User: A tryptophan lies in one strand of the site on my target, the (S)-ureidoglycine aminohydrolase cupin domain-containing protein from Alphaproteobacteria.

The target sequence, possibly just one domain, is: MDALYFYDVTKLGTPEPGAPVPDRVVEGAPTNKTWEIEVTPDGSVSTGIWEVQGGAWRVVKETWEFCTIIEGESELIEDGKEPRRITVGDSFIMRPGHSYIWRVITPTKKIYVIREDV

The starting 92-residue minibinder is: GFKKLKAILPDEEEVKKLFGLPDDAQQPDFVLEDDDGNKFYVWGDFKKNKYKILDSDGNEVEYKIEEKKDKYTIFLKDNDGDEYVITKNMDH

Here is the predicted structure of the unmutated complex.
Amino acid sequence: MDALYFYDVTKLGTPEPGAPVPDRVVEGAPTNKTWEIEVTPDGSVSTGIWEVQGGAWRVVKETWEFCTIIEGESELIEDGKEPRRITVGDSFIMRPGHSYIWRVITPTKKIYVIREDV
Amino acid sequence: GFKKLKAILPDEEEVKKLFGLPDDAQQPDFVLEDDDGNKFYVWGDFKKNKYKILDSDGNEVEYKIEEKKDKYTIFLKDNDGDEYVITKNMDH
């Protein structure tokens, strides 16, 4: 096993397709693709690349997640607040115990790291 | 027991031919496939807060969704009574 791994969108294999559960969709018909790259042996940390297009849905977080946007544009919209635009180079944390709207402006791709207490 | 499913990308030409769909029809959001190559085609219907799931013959398939933490599990039962399961991550 190599000591280092470098994320490279040009070397991704076949993704796992998906979509938000329907009752969380607020606009359009959003769909996503996930390239899971690595999961720790105990399953507590996972990382990969995720892409979404085609709408907006309510994100409900029950895990801790770090994200870096590597392609496209979206908005994150907390209830009662102005939308926050996210685009290439933006990094943010999605904390457990919160929900908000993710609205896709153009197909959006991120590197994610998720930590789940096991 | 439950047969394990995996999610795969829809094959647009296969779907159009299989269900007689026009070129502008909504494709499935994803397709579920078991180890034997049996396929189930999944569309989201956000106005009804549910999926529509068809087998290869175009018959509607009964399903149940259970949500736990950032995951959801879809259970399917086909016309022969065989049962299937897949767990997917919500909202990466």
């Amino acid at each position: 096993m190599d000591a280092l791994y470098f994320y490279d969108v040009t070397k991704l294999g076949t993704p796992e397709p998906g979509a938000p559960v329907p009752d969380r969709v607020v606009e359009g018909a959003p769909t996503n693709k996930t390239w899971e790259i690595e999961v720790t042996p105990d399953g507590s940390v996972s990382t990969g690349i995720w892409e979404v297009q085609g709408g907006a849905w309510r994100v409900v977080k029950e895990t801790w997640e770090f994200c870096t946007i590597i392609e496209g544009e979206s908005e994150l919209i907390e209830d009662g607040k102005e939308p926050r635009r996210i685009t290439v180079g933006d990094s943010f944390i999605m904390r457990p115990g919160h929900s908000y709207i993710w609205r896709v402006i153009t197909p959006t791709k991120k590197i994610y790291v998720i930590r789940e207490d096991v | 027991g439950f047969k394990k499913l995996k999610a795969i990308l829809p094959d647009e030409e296969e779907v159009k031919k299989l269900f007689g769909l026009p070129d502008d029809a909504q494709q499935p959001d994803f397709v579920l496939e078991d180890d034997d190559g049996n396929k189930f085609y999944v569309w989201g219907d956000f106005k009804k807060n549910k999926y529509k799931i068809l087998d290869s013959d175009g018959n509607e398939v009964e399903y149940k969704i259970e949500e736990k933490k950032d995951k959801y599990t879809i259970f399917l039962k086909d016309n022969d009574g065989d049962e299937y399961v897949i767990t997917k991550n919500m909202d990466h």

How are its mutants compared?

Advisor: Structures and outcomes alike are computed rather than measured, with each effect on binding read from a predicted complex and the rating of its interface. Every mutant is built on the incumbent, the best design so far, and compared with it.

User: What does N49G do in the binder's fourth strand?

Advisor: It ranks about level with the start, which remains the incumbent. Binder N49 rests against target D23, whereas glycine only grazes target P22 and D23. That contact appears to be worth little.

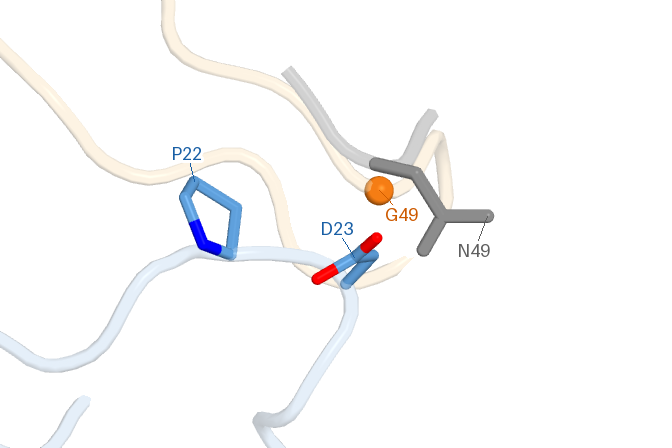
N49G beside target P22 and D23, with the old side chain gray, the new one orange and target residues blue. Throughout, dashed lines are the polar contacts of just the one model drawn; the text follows the consensus of the predictions, so the two can differ.

User: And K88R, in the seventh strand?

Advisor: Predicted affinity falls. Arginine keeps both the salt bridge to target E16 and the hydrogen bond to the backbone of target P17. Elsewhere, binder M90 gains contact with target V21, while binder D70 loses contacts with target E62 and T63. The bulkier group may shift the fit, but its own contacts do not explain the loss.

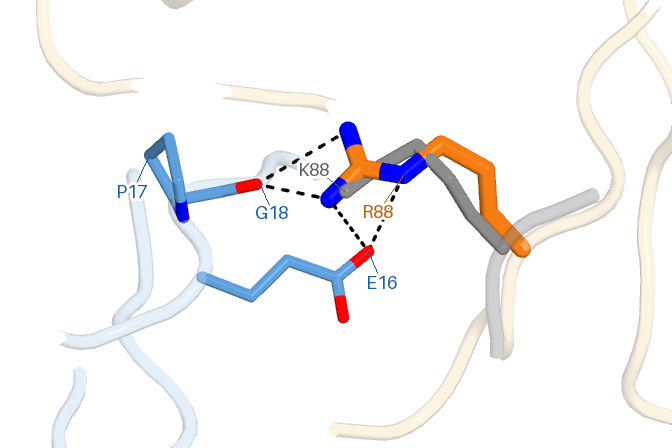
K88R with target E16, P17 and G18.

User: How does A7N fare in the first strand?

Advisor: This mutant ranks far lower. The alanine methyl lies against the ring of target P17, and with asparagine the prediction cannot place the binder reliably. A larger, polar group probably fits this nonpolar contact poorly.

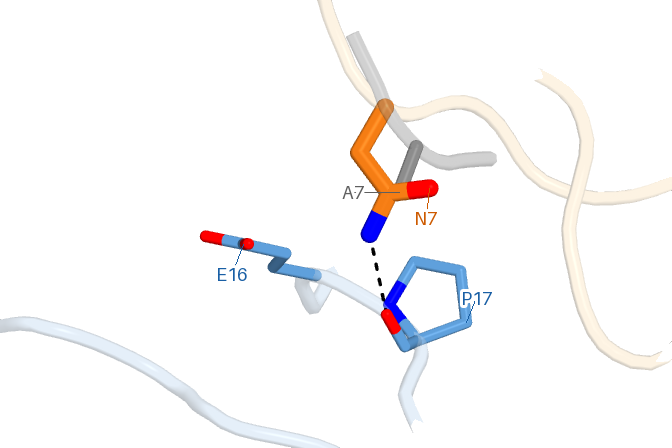
A7N near target E16 and P17.

User: What about H92R, at the binder's C terminus?

Advisor: Predicted affinity rises, and this mutant becomes the incumbent. Histidine lies against target W50, Y112 and I114, with a backbone hydrogen bond to target K110. Arginine keeps all that and adds packing on target T34, a salt bridge to E36 and a hydrogen bond to S46. Its long stem and charged tip seem suited to a pocket that mixes nonpolar and polar groups. The gain comes even though binder D70 loses polar contacts with target K61, E62 and T63.

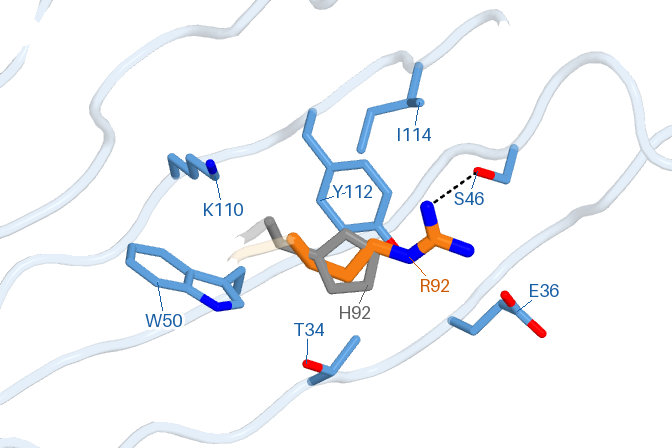
H92R among target T34, E36, S46, W50, K110, Y112 and I114.

User: What happens with M90N in that same terminal loop?

Advisor: The ranking hardly moves, so the incumbent stays. Binder M90 leans on target R24, while the shorter asparagine just brushes target V21 and R24. The methionine's packing looks dispensable.

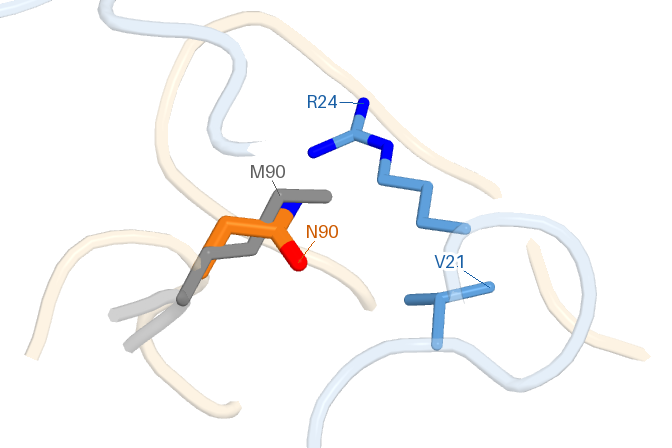
M90N beside target V21 and R24.

User: And M90Q?

Advisor: Predicted affinity holds about steady, and the mutation is not kept. Glutamine, closer to methionine in length, still reaches target R24. Binder D91 moves its packing from target W57 to V59, with no evident net benefit.

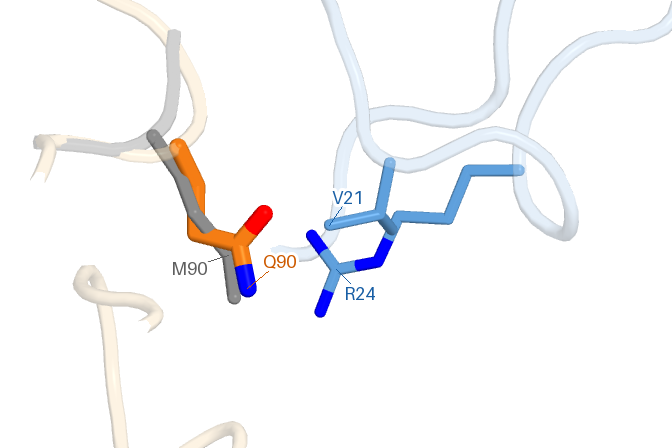
M90Q with target V21 and R24.

User: What does D91L do next door?

Advisor: Predicted affinity falls sharply. Binder D91 both touches and hydrogen-bonds to target W57. Leucine packs against target W57, V59 and K61, and its backbone bonds to target W50, but the hydrogen bond to W57 is gone. The added nonpolar contact apparently cannot replace what the small, charged side chain provides.

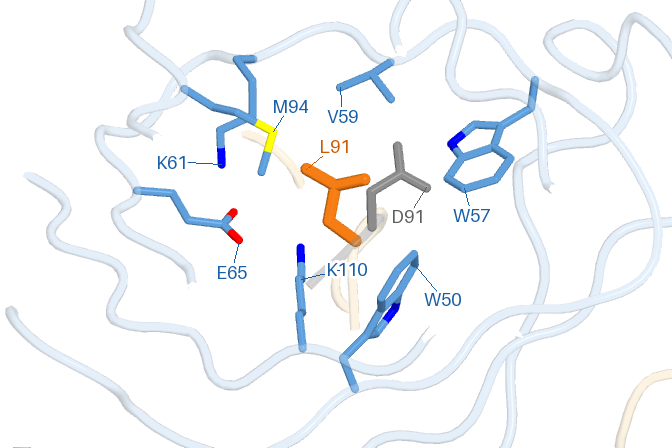
D91L among target W50, W57, V59, K61, E65, M94 and K110.

User: How about I8F, back in the first strand?

Advisor: It ranks lower than the incumbent. Either side chain only skims target P17, so the ring adds no real contact. Binder D91 loses its packing on target W57, but the local contacts offer no clear cause.

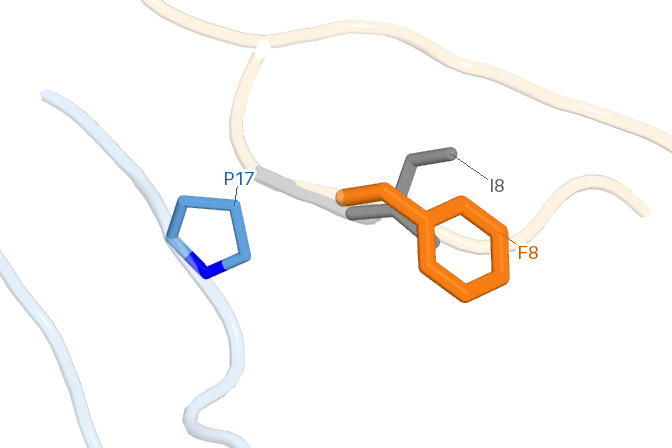
I8F near target P17.

User: What comes of R92D at the terminus?

Advisor: Predicted affinity falls. Aspartate retains contact with target W50 and the backbone bond to K110, but gives up target T34, E36, S46, Y112 and I114. It is probably too short to span the pocket, and its charge is unsuited to target E36.

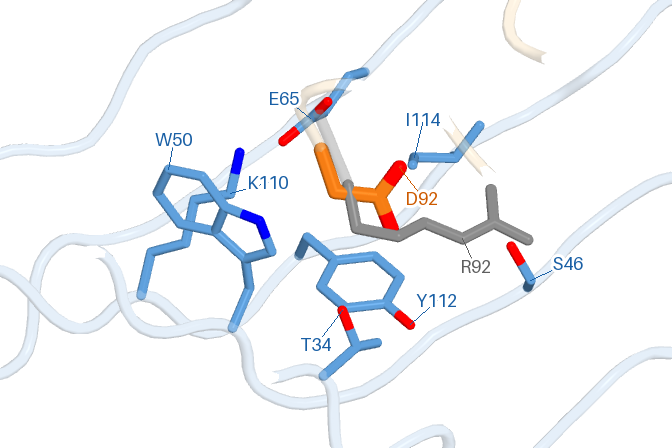
R92D among target T34, S46, W50, E65, K110, Y112 and I114.

User: And F30H, in the second strand?

Advisor: That mutant ranks much lower. Binder F30 covers target P17 and G18, whereas histidine finds no stable contact. The binder shifts, and despite some new contacts, its L9, D29 and F46 come away from target P15, T31 and V25, respectively. This suggests that the nonpolar ring helps seat the whole binder.

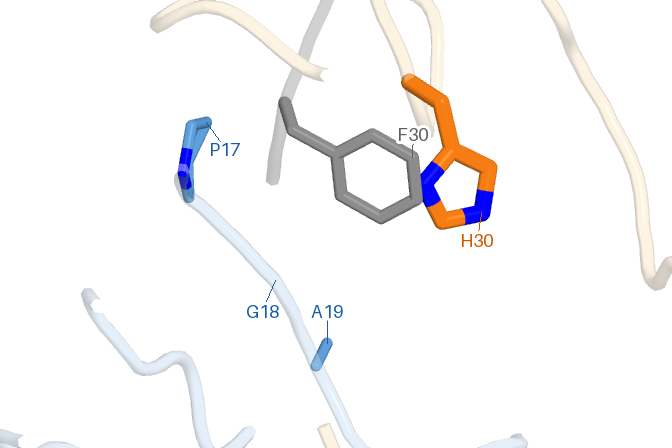
F30H with target P17, G18 and A19.

User: What does Y51W do in the fourth strand?

Advisor: It ranks higher and becomes the incumbent, carrying H92R along. Both aromatic residues lie against target P22, but with tryptophan, binder I65 also meets that proline. Binder R92 meanwhile trades packing on target T34 for a backbone hydrogen bond. Prolines pair well with aromatic faces, and the broader ring plausibly makes a snugger seat.

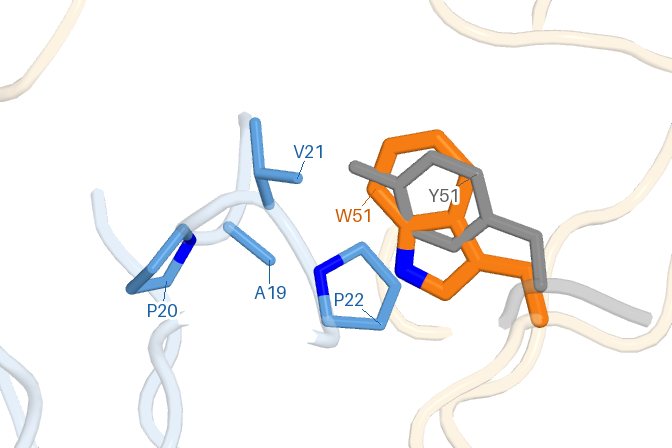
Y51W beside target A19, P20, V21 and P22.

User: How does N49G fare on this background?

Advisor: Predicted affinity is essentially unchanged, and asparagine stays. Here binder N49 already makes only glancing contact with target P22 and D23, as does glycine, so there seems little to lose.

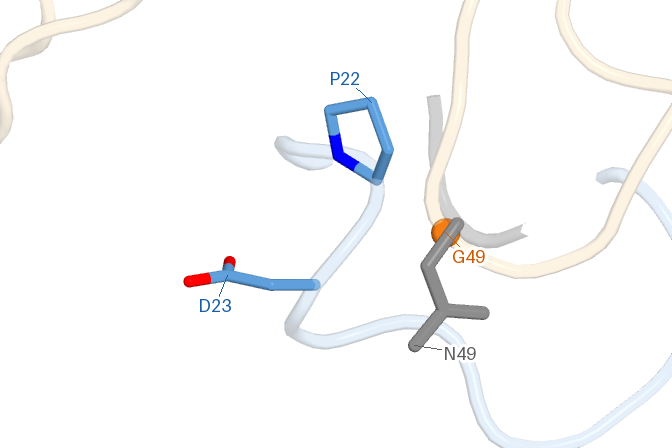
N49G near target P22 and D23.

User: What about K69R, in the loop after the fifth strand?

Advisor: It roughly ties with the incumbent and is not carried forward. Both side chains touch target E62. Arginine gives up lysine's salt bridge to target D117 and gains a hydrogen bond to the backbone of target E62, changes that may cancel.

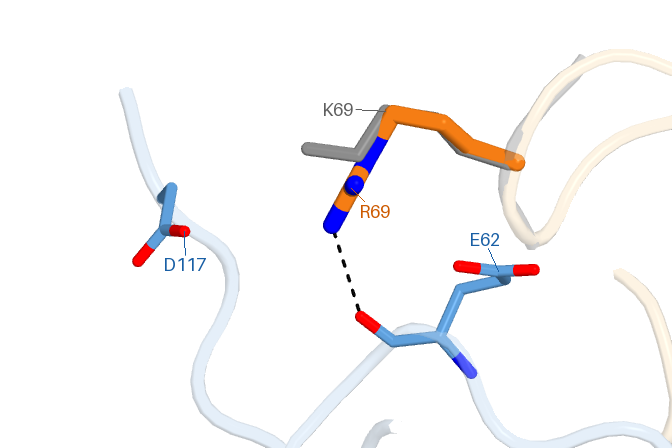
K69R with target E62 and D117.

User: And K88Q?

Advisor: The mutant ranks lower. Glutamine still bonds to the backbone of target P17, but the salt bridge to target E16 becomes a simple hydrogen bond. Contacts also rearrange elsewhere, with binder I65 leaving target P22. Lost charge may matter, yet arginine ranks lower too, so lysine's shape probably counts as well.

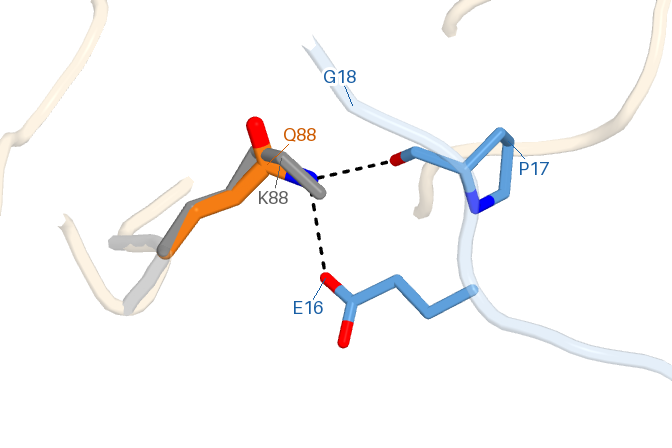
K88Q beside target E16, P17 and G18.

User: What is the effect of W51S?

Advisor: Predicted affinity falls steeply. Serine scarcely reaches target P22, where tryptophan packs. Among other rearrangements, binder E67 loses its salt bridge to target R24. Together with the tyrosine comparison, this suggests that the proline favors a broad aromatic partner.

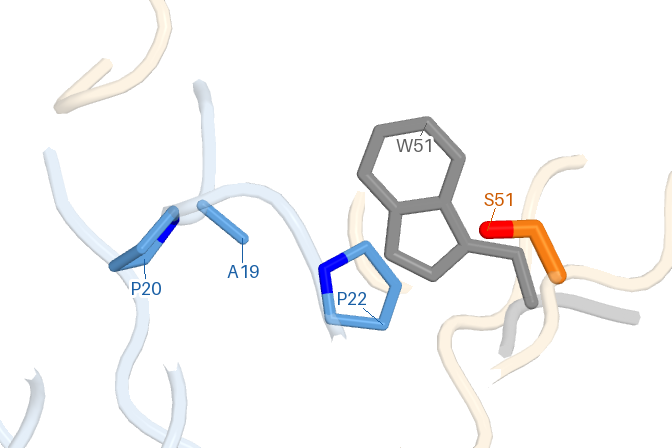
W51S near target A19, P20 and P22.

User: What does M90N do on the present incumbent?

Advisor: The two rank about equally, so methionine stays. Packing on target R24 again dwindles to a light touch. Binder D91 and R92 rearrange their contacts, and R92 loses the salt bridge it makes to target E116 in this incumbent, without evident cost.

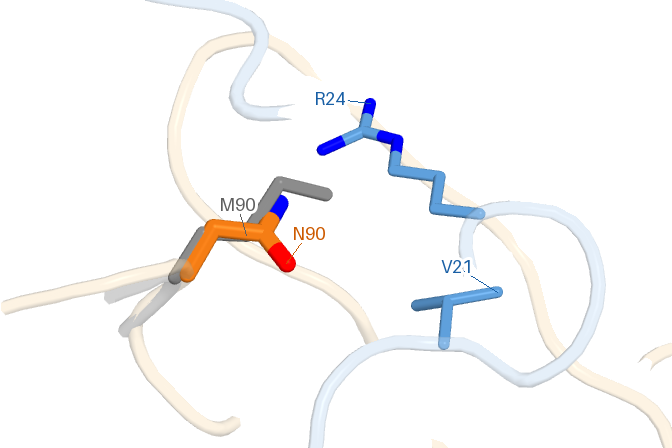
M90N with target V21 and R24.

User: And K50R, in the fourth strand?

Advisor: There is no appreciable change in predicted affinity, and the incumbent stands. Both residues sit at the fringe of target P22, and the swap preserves the charge while adding no contact.

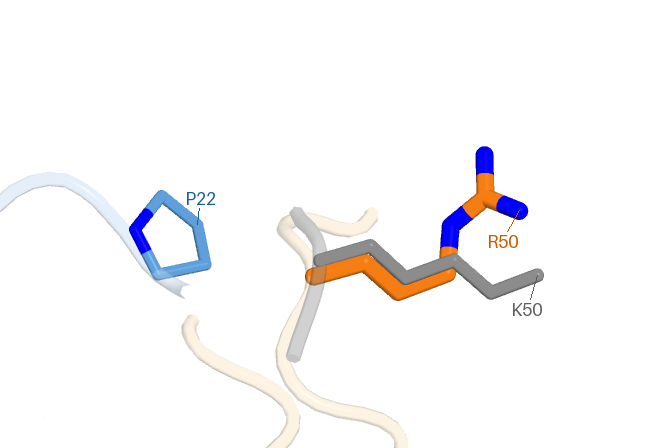
K50R near target P22.

User: Which design is best overall?

Advisor: The one carrying H92R and Y51W, which ranks far higher than the start and has a confidently predicted interface.

Its sequence is: GFKKLKAILPDEEEVKKLFGLPDDAQQPDFVLEDDDGNKFYVWGDFKKNKWKILDSDGNEVEYKIEEKKDKYTIFLKDNDGDEYVITKNMDR

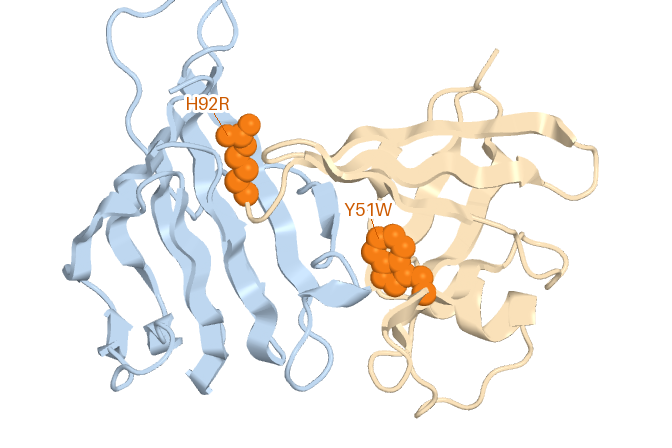
The whole final complex, with the target pale blue, the binder pale orange and the side chains from Y51W and H92R as orange spheres.

User: So what does this target want from a binder?

Advisor: The predictions favor nonpolar cover for the target's prolines: a small alanine at binder position 7 and phenylalanine at 30 against target P17, and tryptophan at 51 against target P22. They also favor particular charged partners: lysine at binder 88 for target E16, aspartate at 91 for target W57, and arginine at 92 to lie along target Y112 and I114 while reaching S46 and a nearby glutamate.

Binder positions 49, 50, 69 and 90 tolerate the mutations tried, without gain. The predictions argue against polar replacements at binder 7 and 30, a small residue at 51, phenylalanine at 8, leucine at 91 and a short acid at 92. At binder 88, they disfavor even a swap that keeps the charge.